# Tuning a helical minibinder against a LuxR-type domain

The starting design is a 66-residue minibinder that lays two helices against an HTH luxR-type domain-containing protein from Flavobacteriales.

Target: MGLIKDKENVIKQKNLERDKLKQKLNVAFDEVISLAKENDASFLIRFQEVYPKVCEKLLEVNPKLVNTELSLCAMIWLNFSSKNIAQYTHVQPKTVQTKKYRLRKKLDLPEGTNLYVWIKNL

Starting binder: SKLTEEERERLRELFSSIGEAEEDAFFLYIYVEEEGGADQEALNKITEIIKTAYRMMDAIDEILSQ

Predicted starting complex, target first:
């Protein structure tokens, strides 16, 4: 039947488009990770291009978040440990721990709420 | 009498160590939960460790804010 053949072609095209989108997202993710590890000045901008809703939702929670705080949130969203963040941004691990603690307070997280869980579920 | 700068620096180091322990406990929780069949009582205790770490950090922060 001609309708079955046409339907199969549409499904095949949709699957090809889905696979191409997945590859593009994987490349974009790898780029964002590389920019973070290099402490590149474009990291936050590129992160917002690839994952626009994360920073949008953070700013809905607290519109006073500045770019350095948003960059820290982005690295936390990417599941970087405090030691990784300290290494990539050239600060001491205790500085990252203090910044994460202050960020948790600035976001007014409920008592006992883990910052990584909260940010991932935005 | 106020804390010396050395005593304050040791508190900052302790604060940082507790933060690292909280973070390690969190990633351990995620690892154990993903394995499936995990002992729920163990997961509950890891959660209490994380909450206790935050309380300890609050106490140190209060001291250092004086």
């Amino acid at each position: 039947m001609g309708l079955i053949k046409d339907k199969e072609n549409v499904i095949k095209q949709k699957n090809l488009e889905r696979d191409k989108l997945k590859q593009k997202l994987n490349v974009a993710f790898d780029e964002v990770i590389s920019l973070a590890k290099e402490n590149d000045a474009s990291f936050l901008i590129r992160f917002q291009e690839v994952y626009p809703k994360v920073c949008e939702k953070l700013l809905e929670v607290n519109p006073k978040l500045v770019n350095t705080e948003l960059s820290l949130c982005a690295m936390i969203w990417l599941n970087f440990s405090s030691k990784n963040i300290a290494q990539y941004t050239h600060v001491q691990p205790k500085t990252v721990q203090t910044k994460k603690y202050r960020l948790r307070k600035k976001l007014d997280l409920p008592e006992g709420t883990n910052l990584y869980v909260w940010i991932k579920n935005l | 009498s106020k804390l010396t700068e050395e005593e304050r620096e040791r508190l900052r180091e302790l604060f940082s160590s507790i933060g690292e322990a909280e973070e390690d406990a969190f990633f351990l929780y995620i690892y154990v939960e993903e394995e499936g069949g995990a002992d729920q009582e163990a997961l509950n205790k890891i959660t209490e460790i994380i909450k206790t770490a935050y309380r300890m950090m609050d106490a140190i922060d209060e001291i250092l804010s004086q």

Binder helix 1 runs past the target's Lys94, Gln97, Ser82 and Tyr116. Helix 2 faces the target's Tyr101, Arg102 and Lys105 and the loop around Glu111. All structures and outcomes here are computed, so every statement about binding is a prediction from a modeled interface.

Substitutions are in the binder, and each trial is compared with the running best, initially the starting design.

## Trial 1

Problem: What does p.Asp58Glu do in helix 2?

Solution: It is predicted to be damaging. Glutamate keeps aspartate's salt bridge to target Lys105 but loses the hydrogen bond to target Tyr101. The extra methylene probably misplaces the carboxylate.

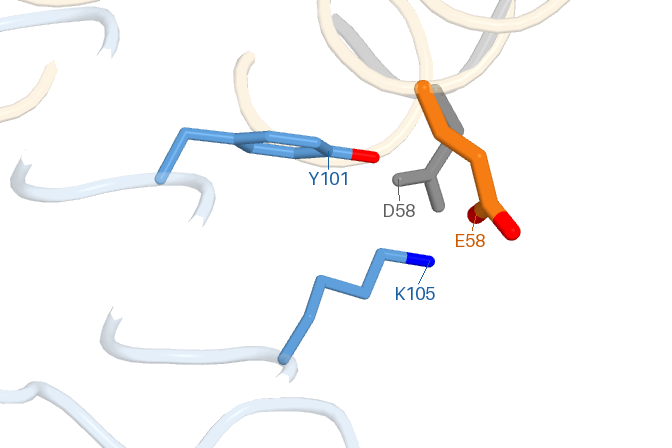
p.Asp58Glu near target Tyr101 and Lys105, with the old binder laid onto the new pose (old side chain gray, new orange, target residues blue). Dashes in these pictures mark polar contacts in a single prediction; some don't hold up in repeat predictions, and the text doesn't count them.

## Trial 2

Problem: How does p.Asp61Asn, further along helix 2, fare?

Solution: The variant is less likely to bind, by the model. Asparagine still rests on target Tyr101 but loses the salt bridge to target Arg102, suggesting that negative charge helps here.

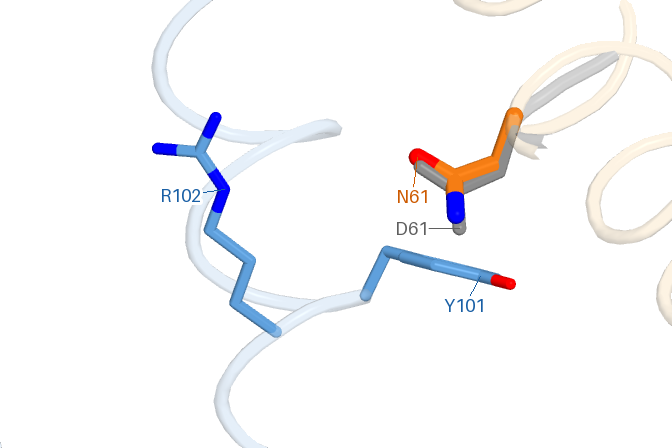
p.Asp61Asn beside target Tyr101 and Arg102.

## Trial 3

Problem: What follows from p.Phe27Leu with p.Arg55Tyr, one in each helix?

Solution: The pair is expected to reduce affinity. Packing on target Tyr116 and the salt bridge to target Glu111 both disappear, and neither new residue holds a contact. Binder Glu23 and Phe26 also lose some packing. Either substitution could be responsible.

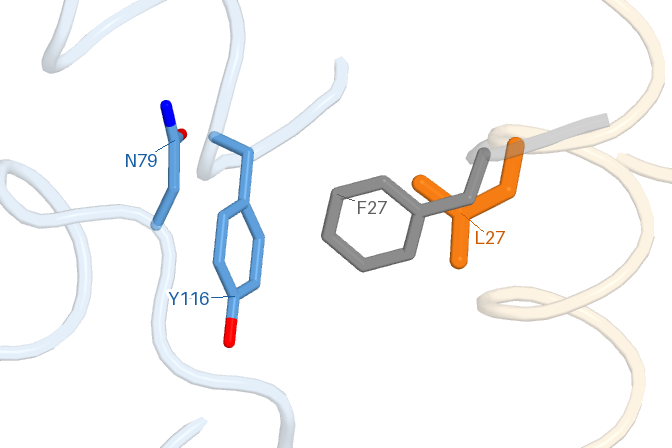
p.Phe27Leu near target Asn79 and Tyr116.

## Trial 4

Problem: What is the effect of p.Glu23Ile in helix 1?

Solution: It is predicted to be severely damaging, and the binder cannot be placed reliably. Glutamate hydrogen-bonds to target Ser82 and Tyr116 and forms a salt bridge with target Lys100. Isoleucine's hydrocarbon side chain can do neither, which likely removes an anchor.

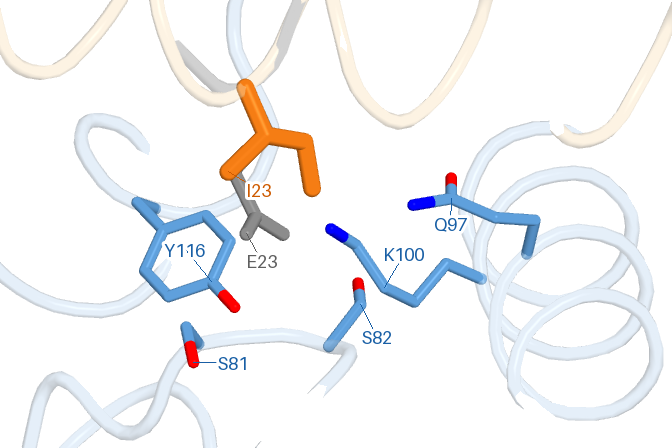
p.Glu23Ile near target Ser82, Lys100 and Tyr116, with the variant laid onto the earlier design's pose.

## Trial 5

Problem: How do p.Phe15Leu and p.Lys51Ile fare together?

Solution: By the model, this variant is far less likely to bind, and its placement is uncertain. In the running best, Phe15 lies against target Tyr101, while Lys51 only grazes target Gly112. Losing the aromatic ring may matter, but the two effects cannot be separated.

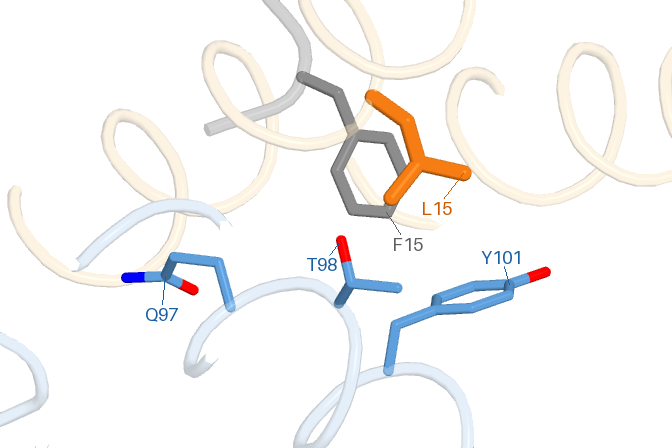
p.Phe15Leu near target Gln97, Thr98 and Tyr101.

## Trial 6

Problem: What does p.Lys51Val do alone in helix 2?

Solution: It is expected to reduce affinity. Valine trades a glancing contact with target Gly112 for packing on target Glu111, and binder Asp61 loses its salt bridge to target Arg102. A positive charge may suit the acidic loop better, and β-branched residues tend to disfavor helices.

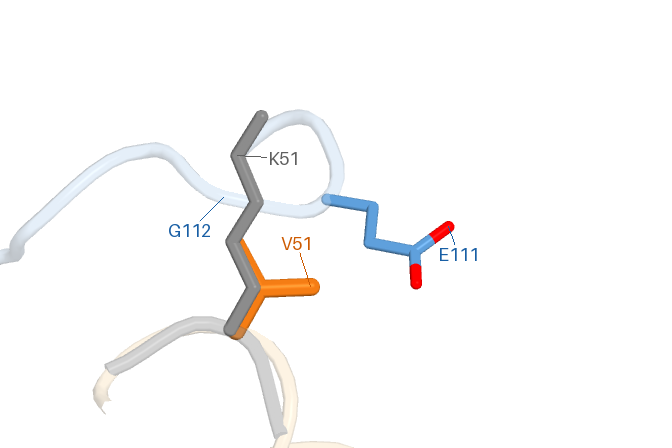
p.Lys51Val beside target Glu111 and Gly112.

## Trial 7

Problem: How does p.Gly19Ser in helix 1 compare?

Solution: It is predicted to be tolerated. Serine packs against target Gln97, which glycine only brushes, and binder Ser16 gains a hydrogen bond to that residue. These additions bring no clear benefit, so the running best stands.

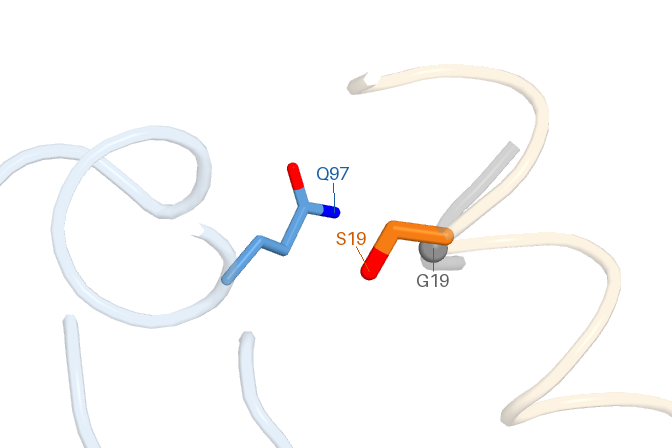
p.Gly19Ser beside target Gln97.

## Trial 8

Problem: What happens with p.Ser16Asp and p.Glu20Gln in helix 1?

Solution: They are expected to reduce affinity sharply, and no dependable pose emerges. The original residues rest on target Lys94 and Gln97, respectively. Shifting a negative charge by one helical turn may disturb that fit, though the contacts do not explain so large an effect.

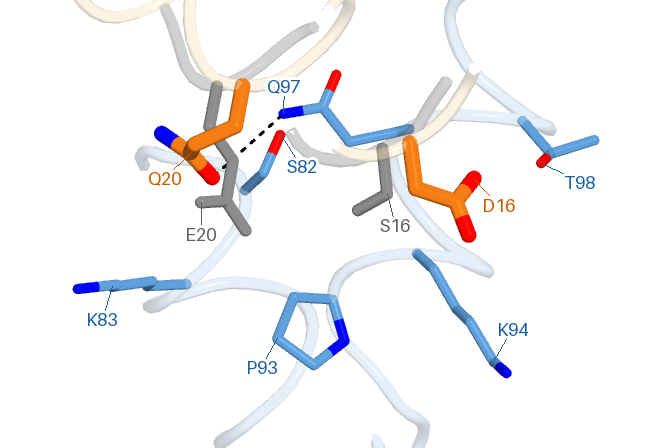
p.Ser16Asp and p.Glu20Gln near target Lys94 and Gln97.

## Trial 9

Problem: What comes of p.Arg12Thr with p.Phe26Glu, both in helix 1?

Solution: The pair is predicted to be strongly advantageous and becomes the running best. Position 12 has no lasting target contact before or after. Phe26 lay against target Asn114, Tyr116 and Val117. Glu26 stays on Asn114, adds backbone-mediated hydrogen bonds with target Asn114 and Leu115, and forms a salt bridge with target Arg104.

Binder Ile30 now reaches target Val117, and binder Thr47 and Ile50 reach target Gly112. Binder Glu9 and Glu22 lose their links to target Lys94 and Asn114, respectively. An acid plausibly suits this site of exposed backbone and positive charge, although neither substitution is tested alone.

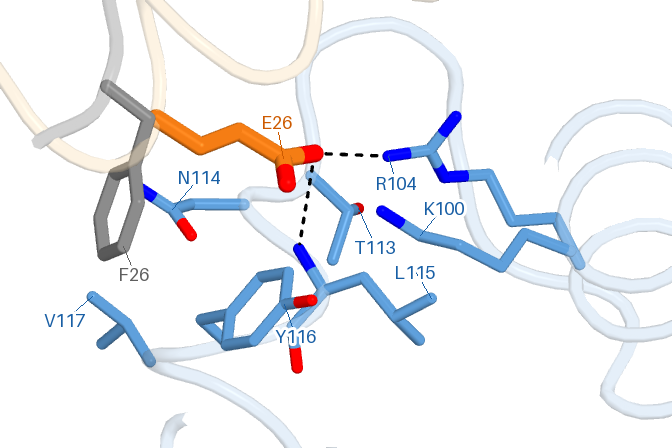
p.Phe26Glu near target Arg104, Asn114, Leu115 and Tyr116.

## Trial 10

Problem: How do p.Glu20Ala and p.Asp61Arg fare?

Solution: The variant is much less likely to bind, by the model, and has no trustworthy pose. Glu20 only skims target Gln97, whereas Asp61 pairs with target Arg102. Repulsion between arginines is plausible, but the alanine may contribute too.

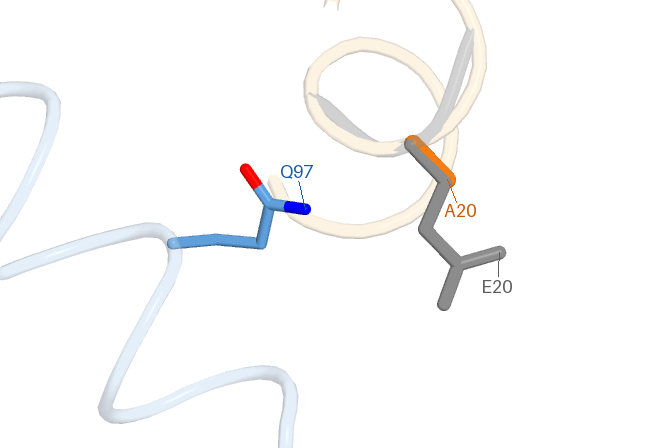
p.Glu20Ala near target Gln97, with the variant laid onto the earlier design's pose.

## Trial 11

Problem: What does p.Ala53Leu do in helix 2?

Solution: Expected affinity is essentially unchanged, and the substitution is not kept. Neither residue holds a target contact, so the added bulk probably lies outside the interface.

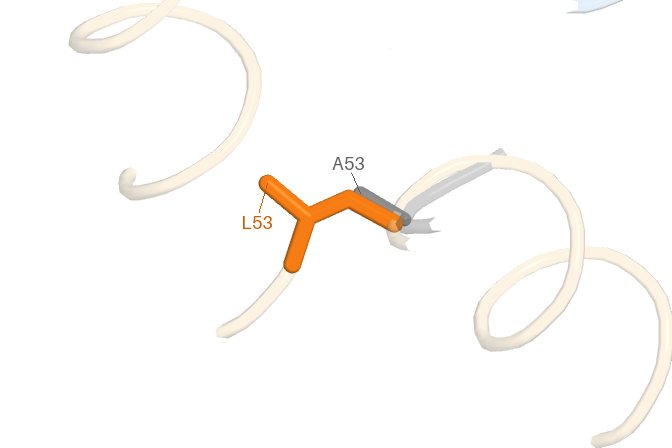
p.Ala53Leu, with no target residue close enough to draw.

## Trial 12

Problem: What results from p.Phe15Gln with p.Arg55Asn?

Solution: The combination is predicted to be damaging. Phenylalanine's packing on target Tyr101 dwindles to a light touch, as does arginine's packing and salt bridge with target Glu111. Neutral amides seem poor replacements, though their shares of the loss are unknown.

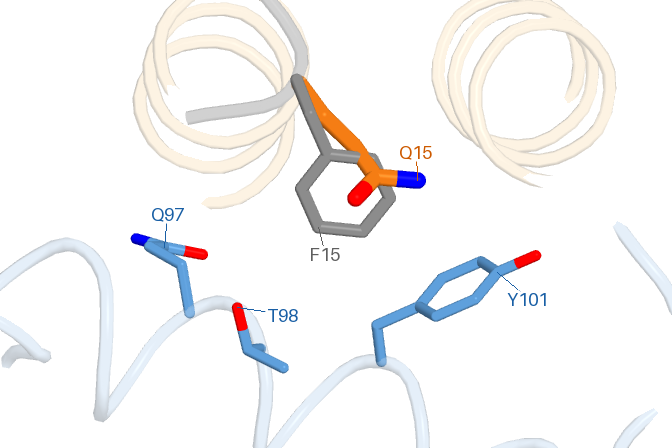
p.Phe15Gln near target Gln97, Thr98 and Tyr101.

## Trial 13

Problem: How does the binder respond to p.Phe27Asp and p.Arg55Asp?

Solution: A large reduction in affinity is expected. Position 27 leaves target Ser81 and Tyr116, and position 55 swaps its salt bridge with target Glu111 for a like-charge encounter. Binder Glu23 gains a hydrogen bond to target Gln97 but stops packing on Ser81. Repulsion may help explain why this fares worse than trial 3 did at the same positions.

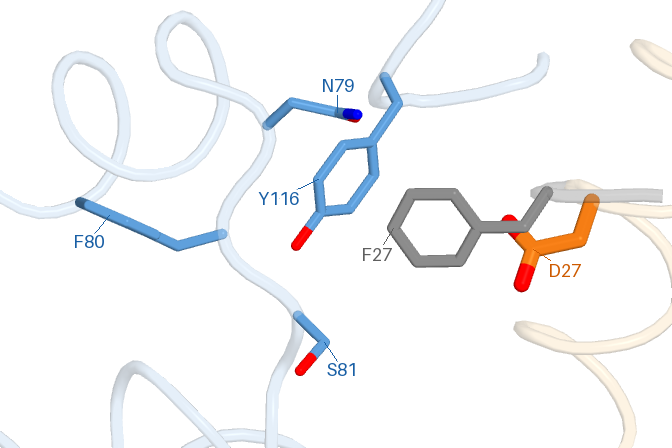
p.Phe27Asp near target Ser81 and Tyr116.

## Trial 14

Problem: What do p.Lys51Arg and p.Tyr54Phe do in helix 2?

Solution: They are predicted to be tolerated, leaving the running best in place. Arginine preserves lysine's charge and its packing on target Glu111 and Gly112. Phenylalanine keeps tyrosine's contact with target Arg104 but leaves target Tyr101, so that contact appears dispensable.

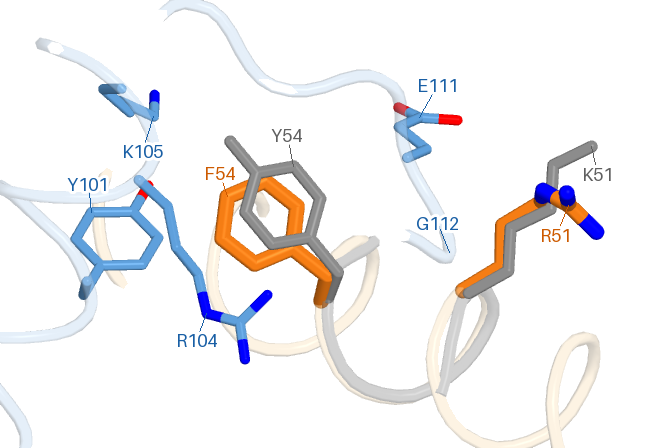
p.Lys51Arg and p.Tyr54Phe near target Tyr101, Arg104, Glu111 and Gly112.

## Trial 15

Problem: What is the effect of p.Glu26Asp with p.Asp61Glu?

Solution: By the model, binding is about equally likely, and neither is kept. Asp26 retains its interactions with target Asn114 and adds packing on target Tyr116, but loses target Arg104 and Leu115. Glu61 stays on target Tyr101 without bridging to Arg102. Remaining acidic may matter more at these positions than any particular salt bridge.

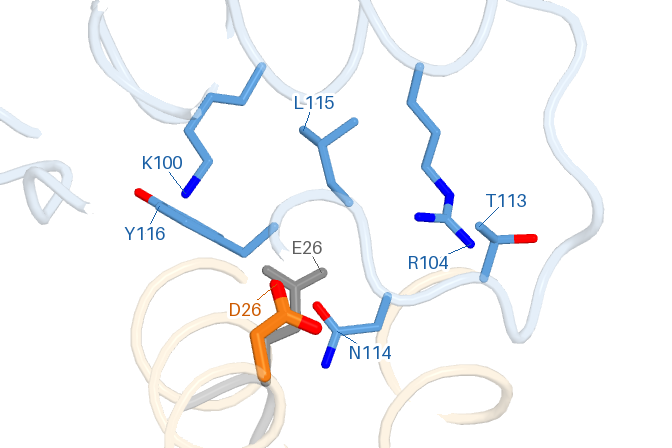
p.Glu26Asp near target Arg104, Asn114, Leu115 and Tyr116.

## Trial 16

Problem: How does p.Asp61Glu fare with p.Asp58Tyr?

Solution: This pairing is expected to reduce affinity. Tyr58 gives up the salt bridge to target Lys105 and the hydrogen bond to target Tyr101, which it now just brushes. Glu61 again lacks the bridge to target Arg102. Trial 15 points suspicion toward the tyrosine without isolating it.

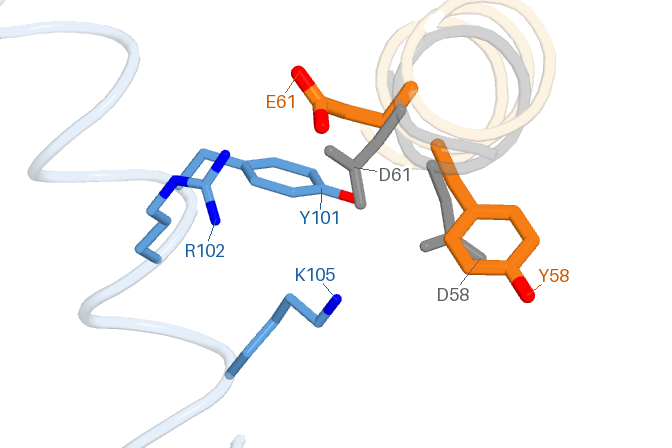
p.Asp58Tyr and p.Asp61Glu near target Tyr101, Arg102 and Lys105.

## Trial 17

Problem: What does p.Tyr54Asp do in helix 2?

Solution: It is expected to enhance affinity and becomes the running best. Tyrosine lay against target Tyr101 and Arg104. Aspartate instead packs on target Glu111 and hydrogen-bonds to the backbone of target Gly112, while binder Thr47 loses contact with that glycine. A short hydrogen-bond acceptor seems to suit this loop better than a ring.

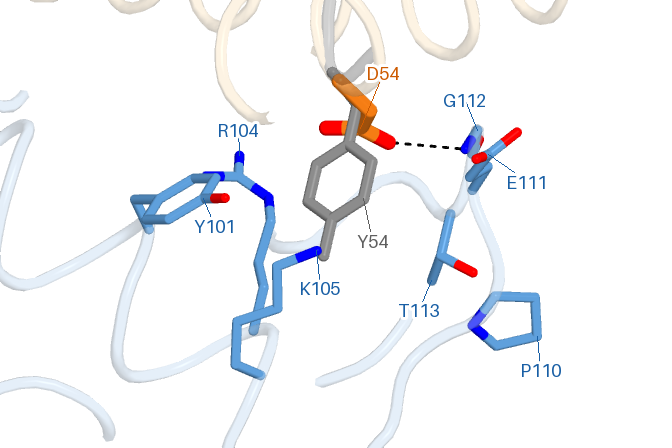
p.Tyr54Asp near target Tyr101, Arg104, Glu111 and Gly112.

## What this target wants

The best design overall carries p.Arg12Thr, p.Phe26Glu and p.Tyr54Asp. It has a confidently modeled interface and is far more likely to bind than the starting design, by the model.

Final binder: SKLTEEERERLTELFSSIGEAEEDAEFLYIYVEEEGGADQEALNKITEIIKTADRMMDAIDEILSQ

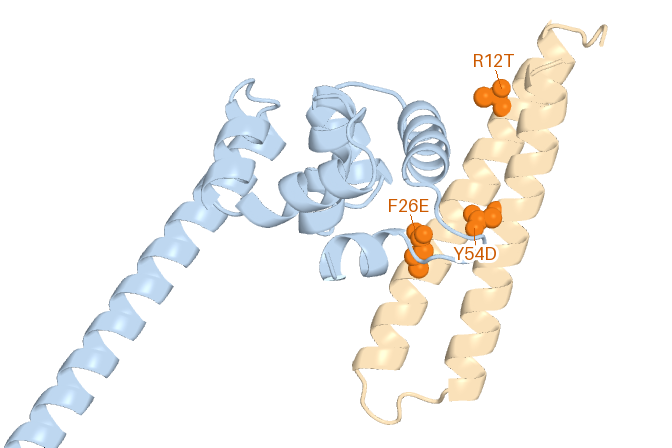
The final complex, with the target pale blue, the binder pale orange and side chains that differ from the start as orange spheres.

The predictions favor acids facing the target's basic and hydrogen-bonding groups. Binder Glu23 engages target Ser82 and Lys100, and binder Asp58 joins target Tyr101 and Lys105. Binder Asp54 meets the backbone of target Gly112. Binder positions 26, near target Arg104 and Asn114, and 61, near target Arg102, appear to accept either acid.

On evidence mostly from paired substitutions, the predictions also favor keeping binder Phe15 against target Tyr101 and binder Phe27 against target Tyr116. Basic residues at binder positions 51 and 55 suit target Glu111, and binder Ser16 and Glu20 are safest left alone.

They disfavor isoleucine at binder position 23, valine at 51, longer side chains at 58, loss of negative charge at 61, and charge reversals that set like charges face to face.